The starting design was a helical minibinder of 81 residues, directed against the tail terminator protein.

Target sequence: MVELVVFPDVEAALVAYLKSRLTGVKVATKVPNPGGTNPPPIGKLVRVEAAGGSGRGLAMSKRLLIVQCWDTKSADAAALCERVAALVFAAQYDPAVPEIRGVTSVGEPASFPDPDTSLPRYQFSASLDVRGHITQ

Starting binder sequence: QRRARSRAAERARLILEEIGFDPARFFEAARRKGLSLEEAIRLANRAFEKAGSDVEAFIRILEEFGDEEQVRRAKRVLGLQ

In silico complex, binder last:
Amino acid sequence: MVELVVFPDVEAALVAYLKSRLTGVKVATKVPNPGGTNPPPIGKLVRVEAAGGSGRGLAMSKRLLIVQCWDTKSADAAALCERVAALVFAAQYDPAVPEIRGVTSVGEPASFPDPDTSLPRYQFSASLDVRGHITQ
Amino acid sequence: QRRARSRAAERARLILEEIGFDPARFFEAARRKGLSLEEAIRLANRAFEKAGSDVEAFIRILEEFGDEEQVRRAKRVLGLQ
């Protein structure tokens, strides 16, 4: 049996945290069925997507996340993106998400309208230091 | 070793809770003052670190970049004027 370092599902943790801090905003790891019977919601949507990372040492790893924010108006999507960036940064100090130990960023929020729907979308990336644990 | 660092971090957390410091609000204020995301992150992290180790430096950071009401509350709670 080889010992493994196991890290928490940082996407799920961040989604739960953002849901608890945002009113009237849908937060998910996947965009709802954009071409099917359940179209994307009209209004505020935040998507958290893992973009990579590595485990280092027994206790900590660095995770890169892409965070995307939609709204019906570009200024509103930009404002949501700024607010979400602030919340993601603050997660490192929030006891409700003890697994997130540090937050840095690799890029400014930028406009990337949704190619499928043309809805306004802003996104940013964040690098998180995540605490892991050893299992057997 | 680990207890010493844990005690310092706990002290900082208690001070920040007592003054009602809101990291998201502080970060947003820094961003509105024109700091890049990276600059705002570095500044906010420095403020948190200073809250537990160098209260006067923490207050100076709050005065320059933070919410005016949070600054007044922090000074009152920490006995600084």

All structures and binding outcomes here were computed, with no experimental measurement behind them.

The binder lay against the target through its second and third helices. Its Phe27, Ile41 and Ala44 gathered around target Phe89, its Pro23 and Phe48 met target Tyr93, and its Ala24 and Glu28 rested on target Ala86. Binder Asn45 hydrogen-bonded to target Gln92 and Tyr93, while binder Arg31 formed salt bridges with target Glu82 and Glu108.

Each mutant was made from the best binder so far, called the reference, and compared with it.

## Mutant 1: A24W, F27L, L37H

Versus the starting reference, the mutant with A24W, F27L and L37H was predicted to bind far worse. Binder Ala24 and Phe27 had covered target Ala86 and Phe89, and binder Leu37 had lain against target Ser105, Glu108 and Pro109. The mutant could not be placed reliably, and no single substitution could be blamed.

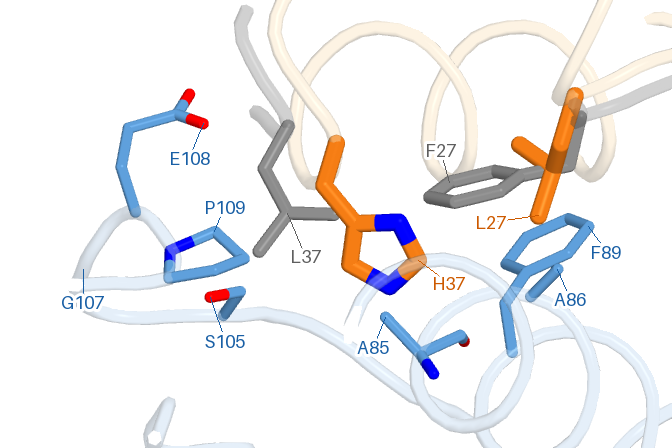
L37H and F27L are overlaid on the earlier pose, with old side chains gray, new ones orange and target residues, including Phe89 and Glu108, blue. In every panel, a dashed line is a polar contact in that particular model; the text follows the consensus of the predictions, so the two can differ.

## Mutant 2: S36R, E38P

With S36R and E38P, modelled binding dropped. Both binder positions only grazed target Glu108, before and after, so the contacts did not explain the loss.

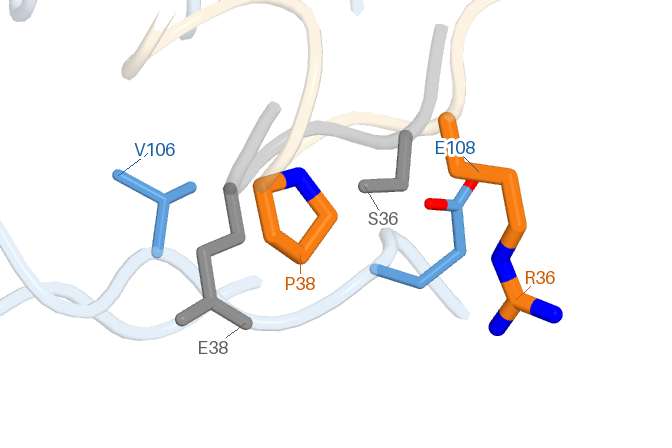
S36R and E38P are shown near target Val106 and Glu108.

## Mutant 3: A24Y, N45Q

Predicted binding after A24Y and N45Q was far worse than that of the reference. No dependable binding arrangement emerged. Tyrosine may have crowded target Ala86, or the longer glutamine may have misplaced the hydrogen bonds to target Gln92 and Tyr93.

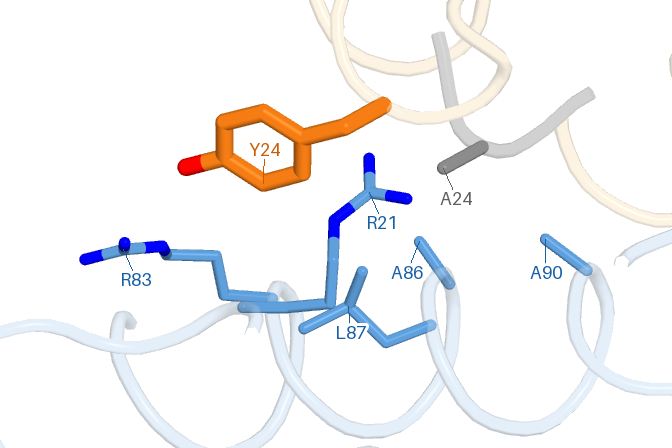
A24Y is shown with target Arg83, Ala86, Leu87 and Ala90.

## Mutant 4: F27R

F27R probably made a far worse binder, according to the prediction. The phenylalanine had touched target Ala86 and Phe89, whereas the mutant had no settled position. Burying a charge in this nonpolar patch was a likely cause.

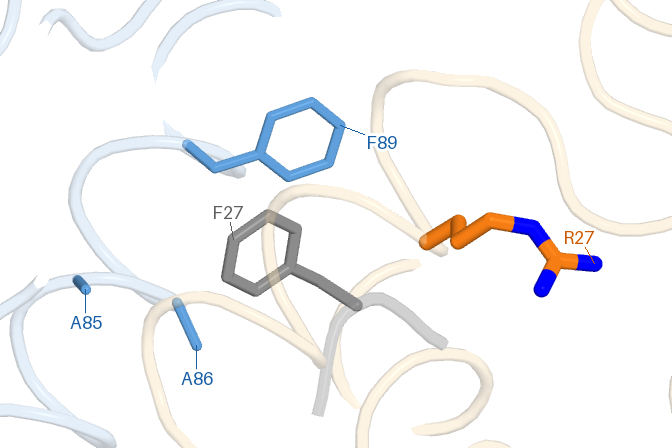
F27R is overlaid on the earlier pose beside target Ala85, Ala86 and Phe89.

## Mutant 5: A24S, F27M, N45V

The binder with A24S, F27M and N45V was predicted to underperform the reference by a wide margin. Its placement was too uncertain to assign contacts. Valine could not reproduce the side-chain hydrogen bonding of binder Asn45, though either accompanying substitution may also have mattered.

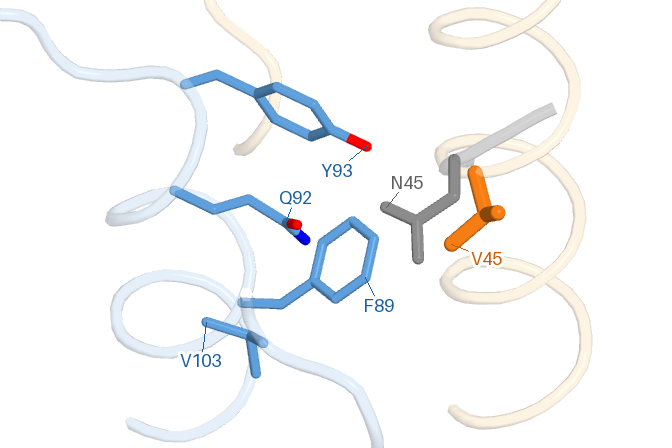
N45V is shown among target Phe89, Gln92, Tyr93 and Val103.

## Mutant 6: E28P

Versus the reference, E28P was computed to bind far worse. Binder Glu28 had leaned on target Ala86, and the mutant yielded no trustworthy complex. Proline lacks a backbone amide hydrogen and may have distorted the second helix, which carried much of the interface.

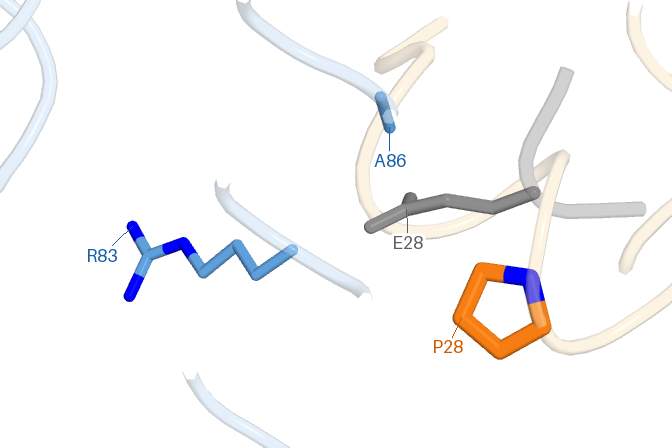
E28P is shown beside target Arg83 and Ala86.

## Mutant 7: P23Q

When P23Q was tried, modelled binding fell sharply. The compact proline ring had fitted against target Ala90 and Tyr93, and the mutant could not be positioned with confidence. A flexible, polar glutamine probably suited that surface poorly.

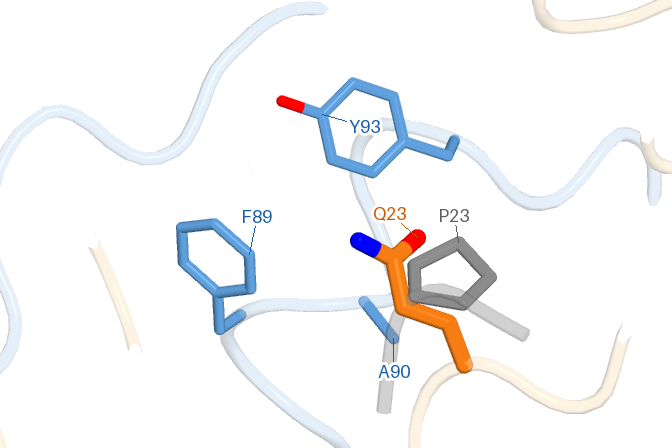
P23Q is shown with target Phe89, Ala90 and Tyr93.

## Mutant 8: N45E, F48Y

Predicted binding after N45E and F48Y was far weaker than that of the reference. Both original residues had engaged target Tyr93, and the new contacts could not be established. An added charge or hydroxyl may have been costly to bury there.

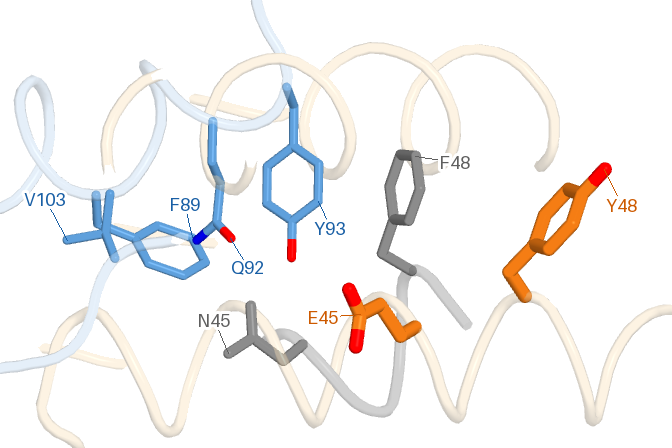
N45E and F48Y are overlaid on the earlier pose near target Phe89, Gln92 and Tyr93.

## Mutant 9: A9I

A9I was predicted to make a better binder, and the mutant became the reference. Binder Ala9, in the first helix, had made no lasting contact, but isoleucine reached target Tyr93. Binder Ala12 and Leu16 also joined that ring, and binder Arg13 hydrogen-bonded to the backbone of target Val97. The larger hydrophobic side chain appeared to draw the first helix into the interface.

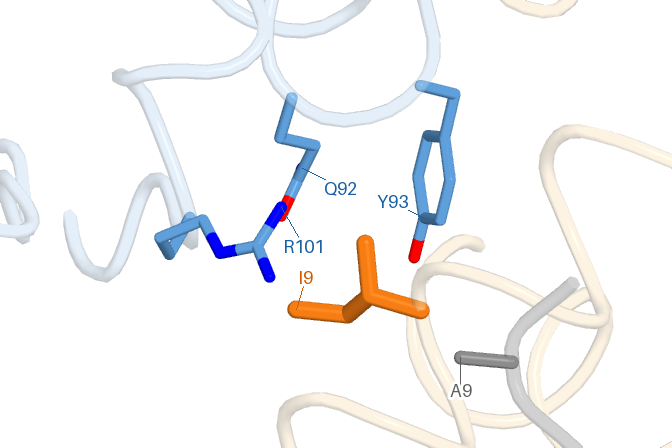
A9I is shown near target Gln92, Tyr93 and Arg101, with the old binder overlaid on the new pose.

## Mutant 10: A24L

The binder with A24L fell far short of the reference in predicted binding. Leucine touched target Ala86 and Leu87, as alanine had. However, binder Ile9 and Ala12 lost target Tyr93, and binder Ser6 lost a hydrogen bond to target Arg101. Extra bulk at a close approach may have tilted the first helix away.

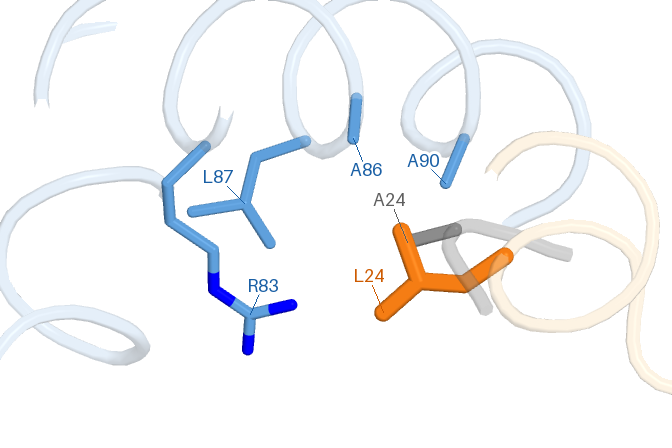
A24L is shown against target Arg83, Ala86, Leu87 and Ala90.

## Mutant 11: R31K, E38K, I41T

Versus the reference, the combination of R31K, E38K and I41T was expected to bind far worse. No reliable complex was obtained. Lysine may have bridged target Glu82 and Glu108 less well than arginine, and threonine offered less nonpolar surface to target Phe89 and Val106. Binder Glu38 had held no persistent contact.

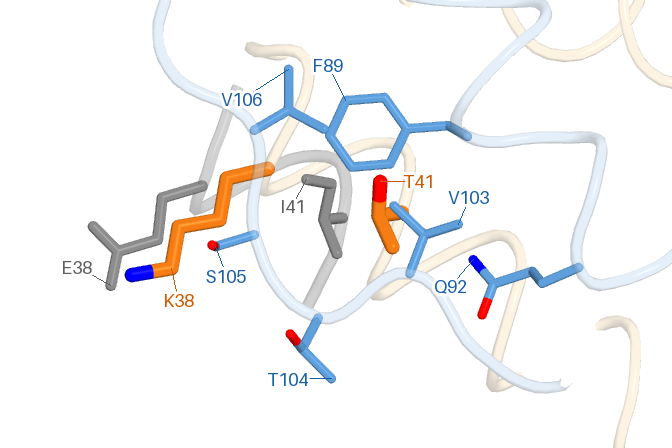
I41T and E38K are shown with target Phe89, Ser105 and Val106.

## Mutant 12: A12V, P23Q, I41A

With A12V, P23Q and I41A, modelled binding dropped steeply. The original residues had touched target Tyr93 or Phe89, and the mutant's placement was unresolved. P23Q had already been damaging alone, so little could be inferred about the other two.

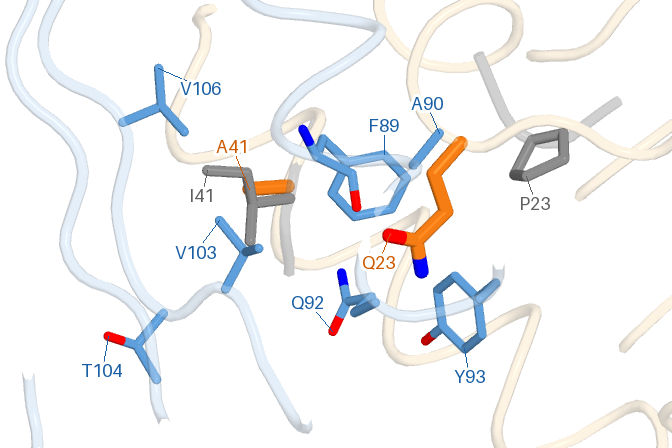
P23Q and I41A are overlaid on the earlier pose near target Phe89, Ala90, Tyr93 and Val106.

## Mutant 13: F27L, E38R, E64R

Predicted binding after F27L, E38R and E64R was better than that of the reference, and all three were carried forward. Leucine kept the contacts with target Ala86 and Phe89, so an aromatic ring appeared unnecessary there. Neither new arginine engaged the target steadily, while binder Leu37 lost target Pro109 and binder Ile41 lost target Ser105. The contacts did not explain the gain, although added positive charge may have suited the acidic target residues nearby.

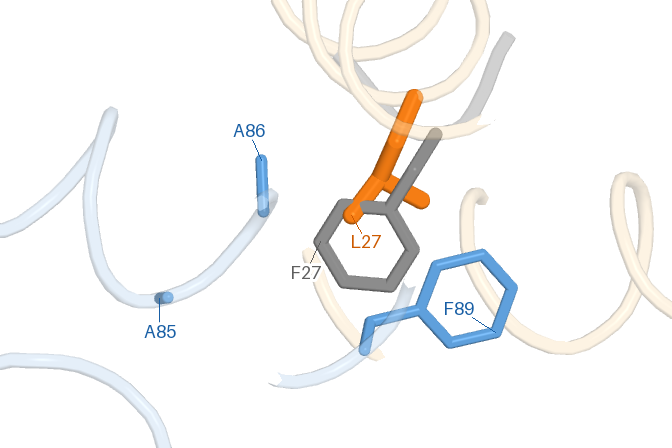
F27L is shown beside target Ala85, Ala86 and Phe89.

## Mutant 14: I9E

I9E probably made a worse binder, as modelled. Glutamate gave up the contact with target Tyr93, as did binder Ala12 and Arg13, and the latter lost a hydrogen bond to the backbone of target Gln92. This supported the idea that a hydrophobic residue here anchored the first helix.

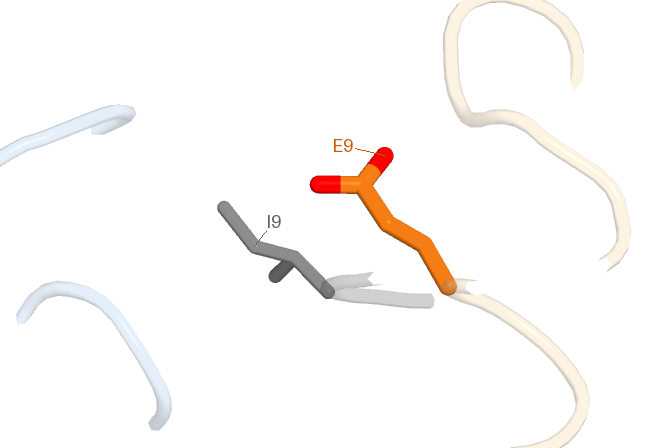
I9E is shown with the old binder overlaid on the new pose and no target residue near enough to draw.

## Mutant 15: R31A, I41L

The binder with R31A and I41L was predicted to underperform the reference badly, and its position on the target was uncertain. Alanine could not form the salt bridges to target Glu82 and Glu108, and leucine changed the shape offered to target Phe89 and Val106. Either could have contributed.

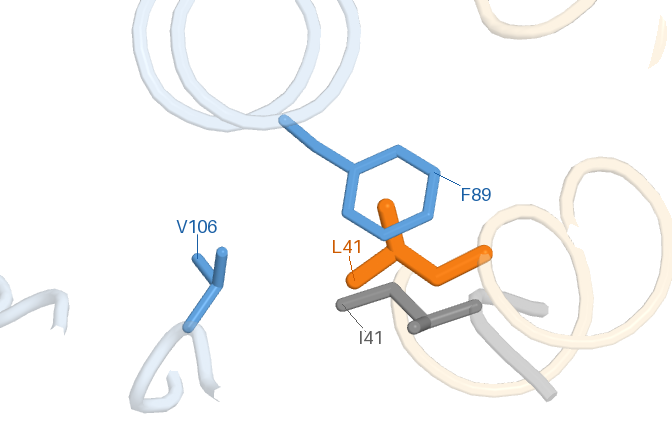
I41L is shown with target Phe89 and Val106.

## Mutant 16: A24V, I41M

Versus the reference, the mutant with A24V and I41M was computed to bind worse. Valine still met target Ala86 and Leu87, and methionine kept target Phe89 and Val106 while adding Ser105. Yet binder Ala12 and Leu16 left target Tyr93, and binder Glu28 left target Ala86. The resemblance to A24L suggested crowding by the valine.

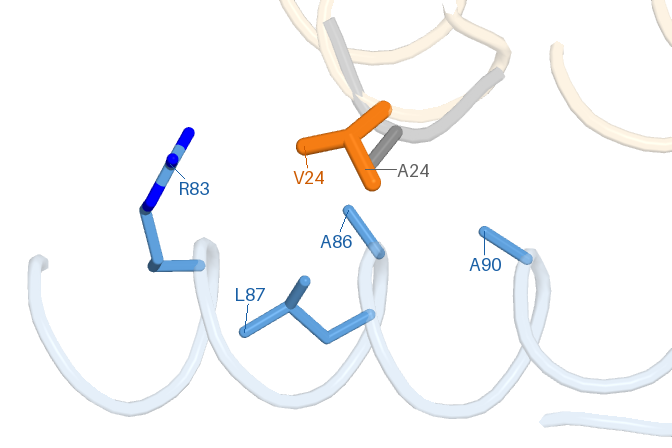
A24V is shown against target Arg83, Ala86, Leu87 and Ala90.

## Mutant 17: E17L, R31S

When E17L and R31S were tried, modelled binding fell heavily. Binder position 17 stayed against target Pro95, but serine lost the salt bridges to target Glu82 and Glu108. Binder Leu37 traded target Val106 and Glu108 for Pro109, and binder Glu28 lost target Ala86. Removing the arginine was the likelier cause, though it was not tested alone.

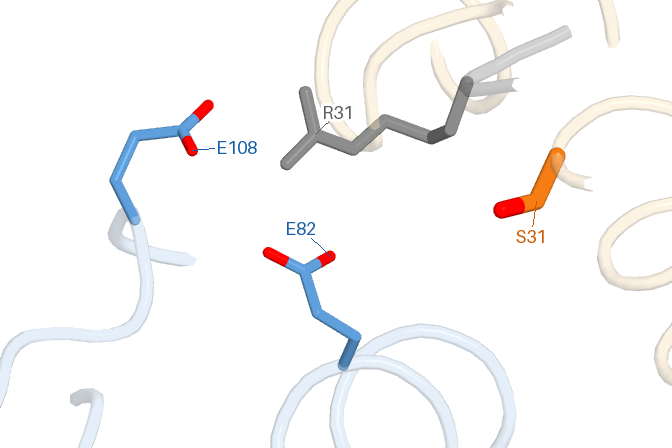
R31S is shown with target Glu82 and Glu108.

## Mutant 18: I41M, V55P

I41M with V55P was predicted to give a better binder, and both were kept. The longer, flexible methionine retained target Phe89 and Val106 and also reached Ser105. Binder position 55, in the fourth helix, had no stable target contact as valine or proline. Methionine offered the more direct explanation, but an effect of proline on the fold could not be excluded.

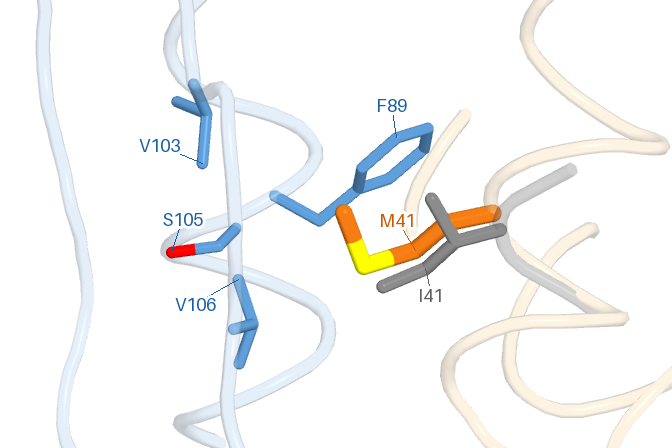
I41M is shown among target Phe89, Val103, Ser105 and Val106.

## The resulting design

The best design was mutant 18, carrying A9I, F27L, E38R, I41M, V55P and E64R. It was predicted to bind far better than the start, with a confidently modelled interface.

Final binder sequence: QRRARSRAIERARLILEEIGFDPARFLEAARRKGLSLREAMRLANRAFEKAGSDPEAFIRILERFGDEEQVRRAKRVLGLQ

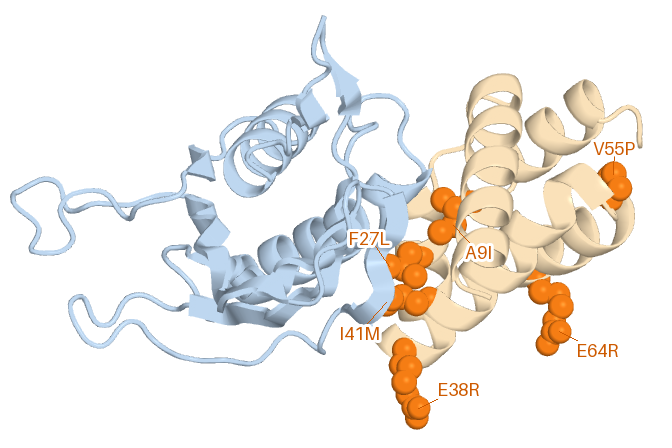
The final complex is shown with the target pale blue, the binder pale orange and side chains that differ from the start as orange spheres.

The predictions favored nonpolar cover over target Phe89 and Tyr93. Binder Leu27, Met41 and Ala44 covered the former, while binder Ile9, Ala12, Leu16, Pro23 and Phe48 surrounded the latter. The hydrophobic side chain at binder position 9 was the only gain demonstrated by a lone substitution.

Around this core, the favored designs kept binder Asn45 hydrogen-bonded to target Tyr93, binder Leu37 against target Glu108, and binder Arg31 paired with target Glu82 and Glu108, although these positions were only changed in combinations. The final model also paired binder Arg2, Glu10 and Glu28 with target Asp129, Arg101 and Arg83, respectively.

In the binder, the predictions disfavored glutamate at position 9, glutamine at 23, arginine at 27 and proline at 28, along with every mutant that replaced Arg31 or Asn45. They consistently preferred alanine at 24, where added bulk appeared to cost the first helix part of its hold on target Tyr93.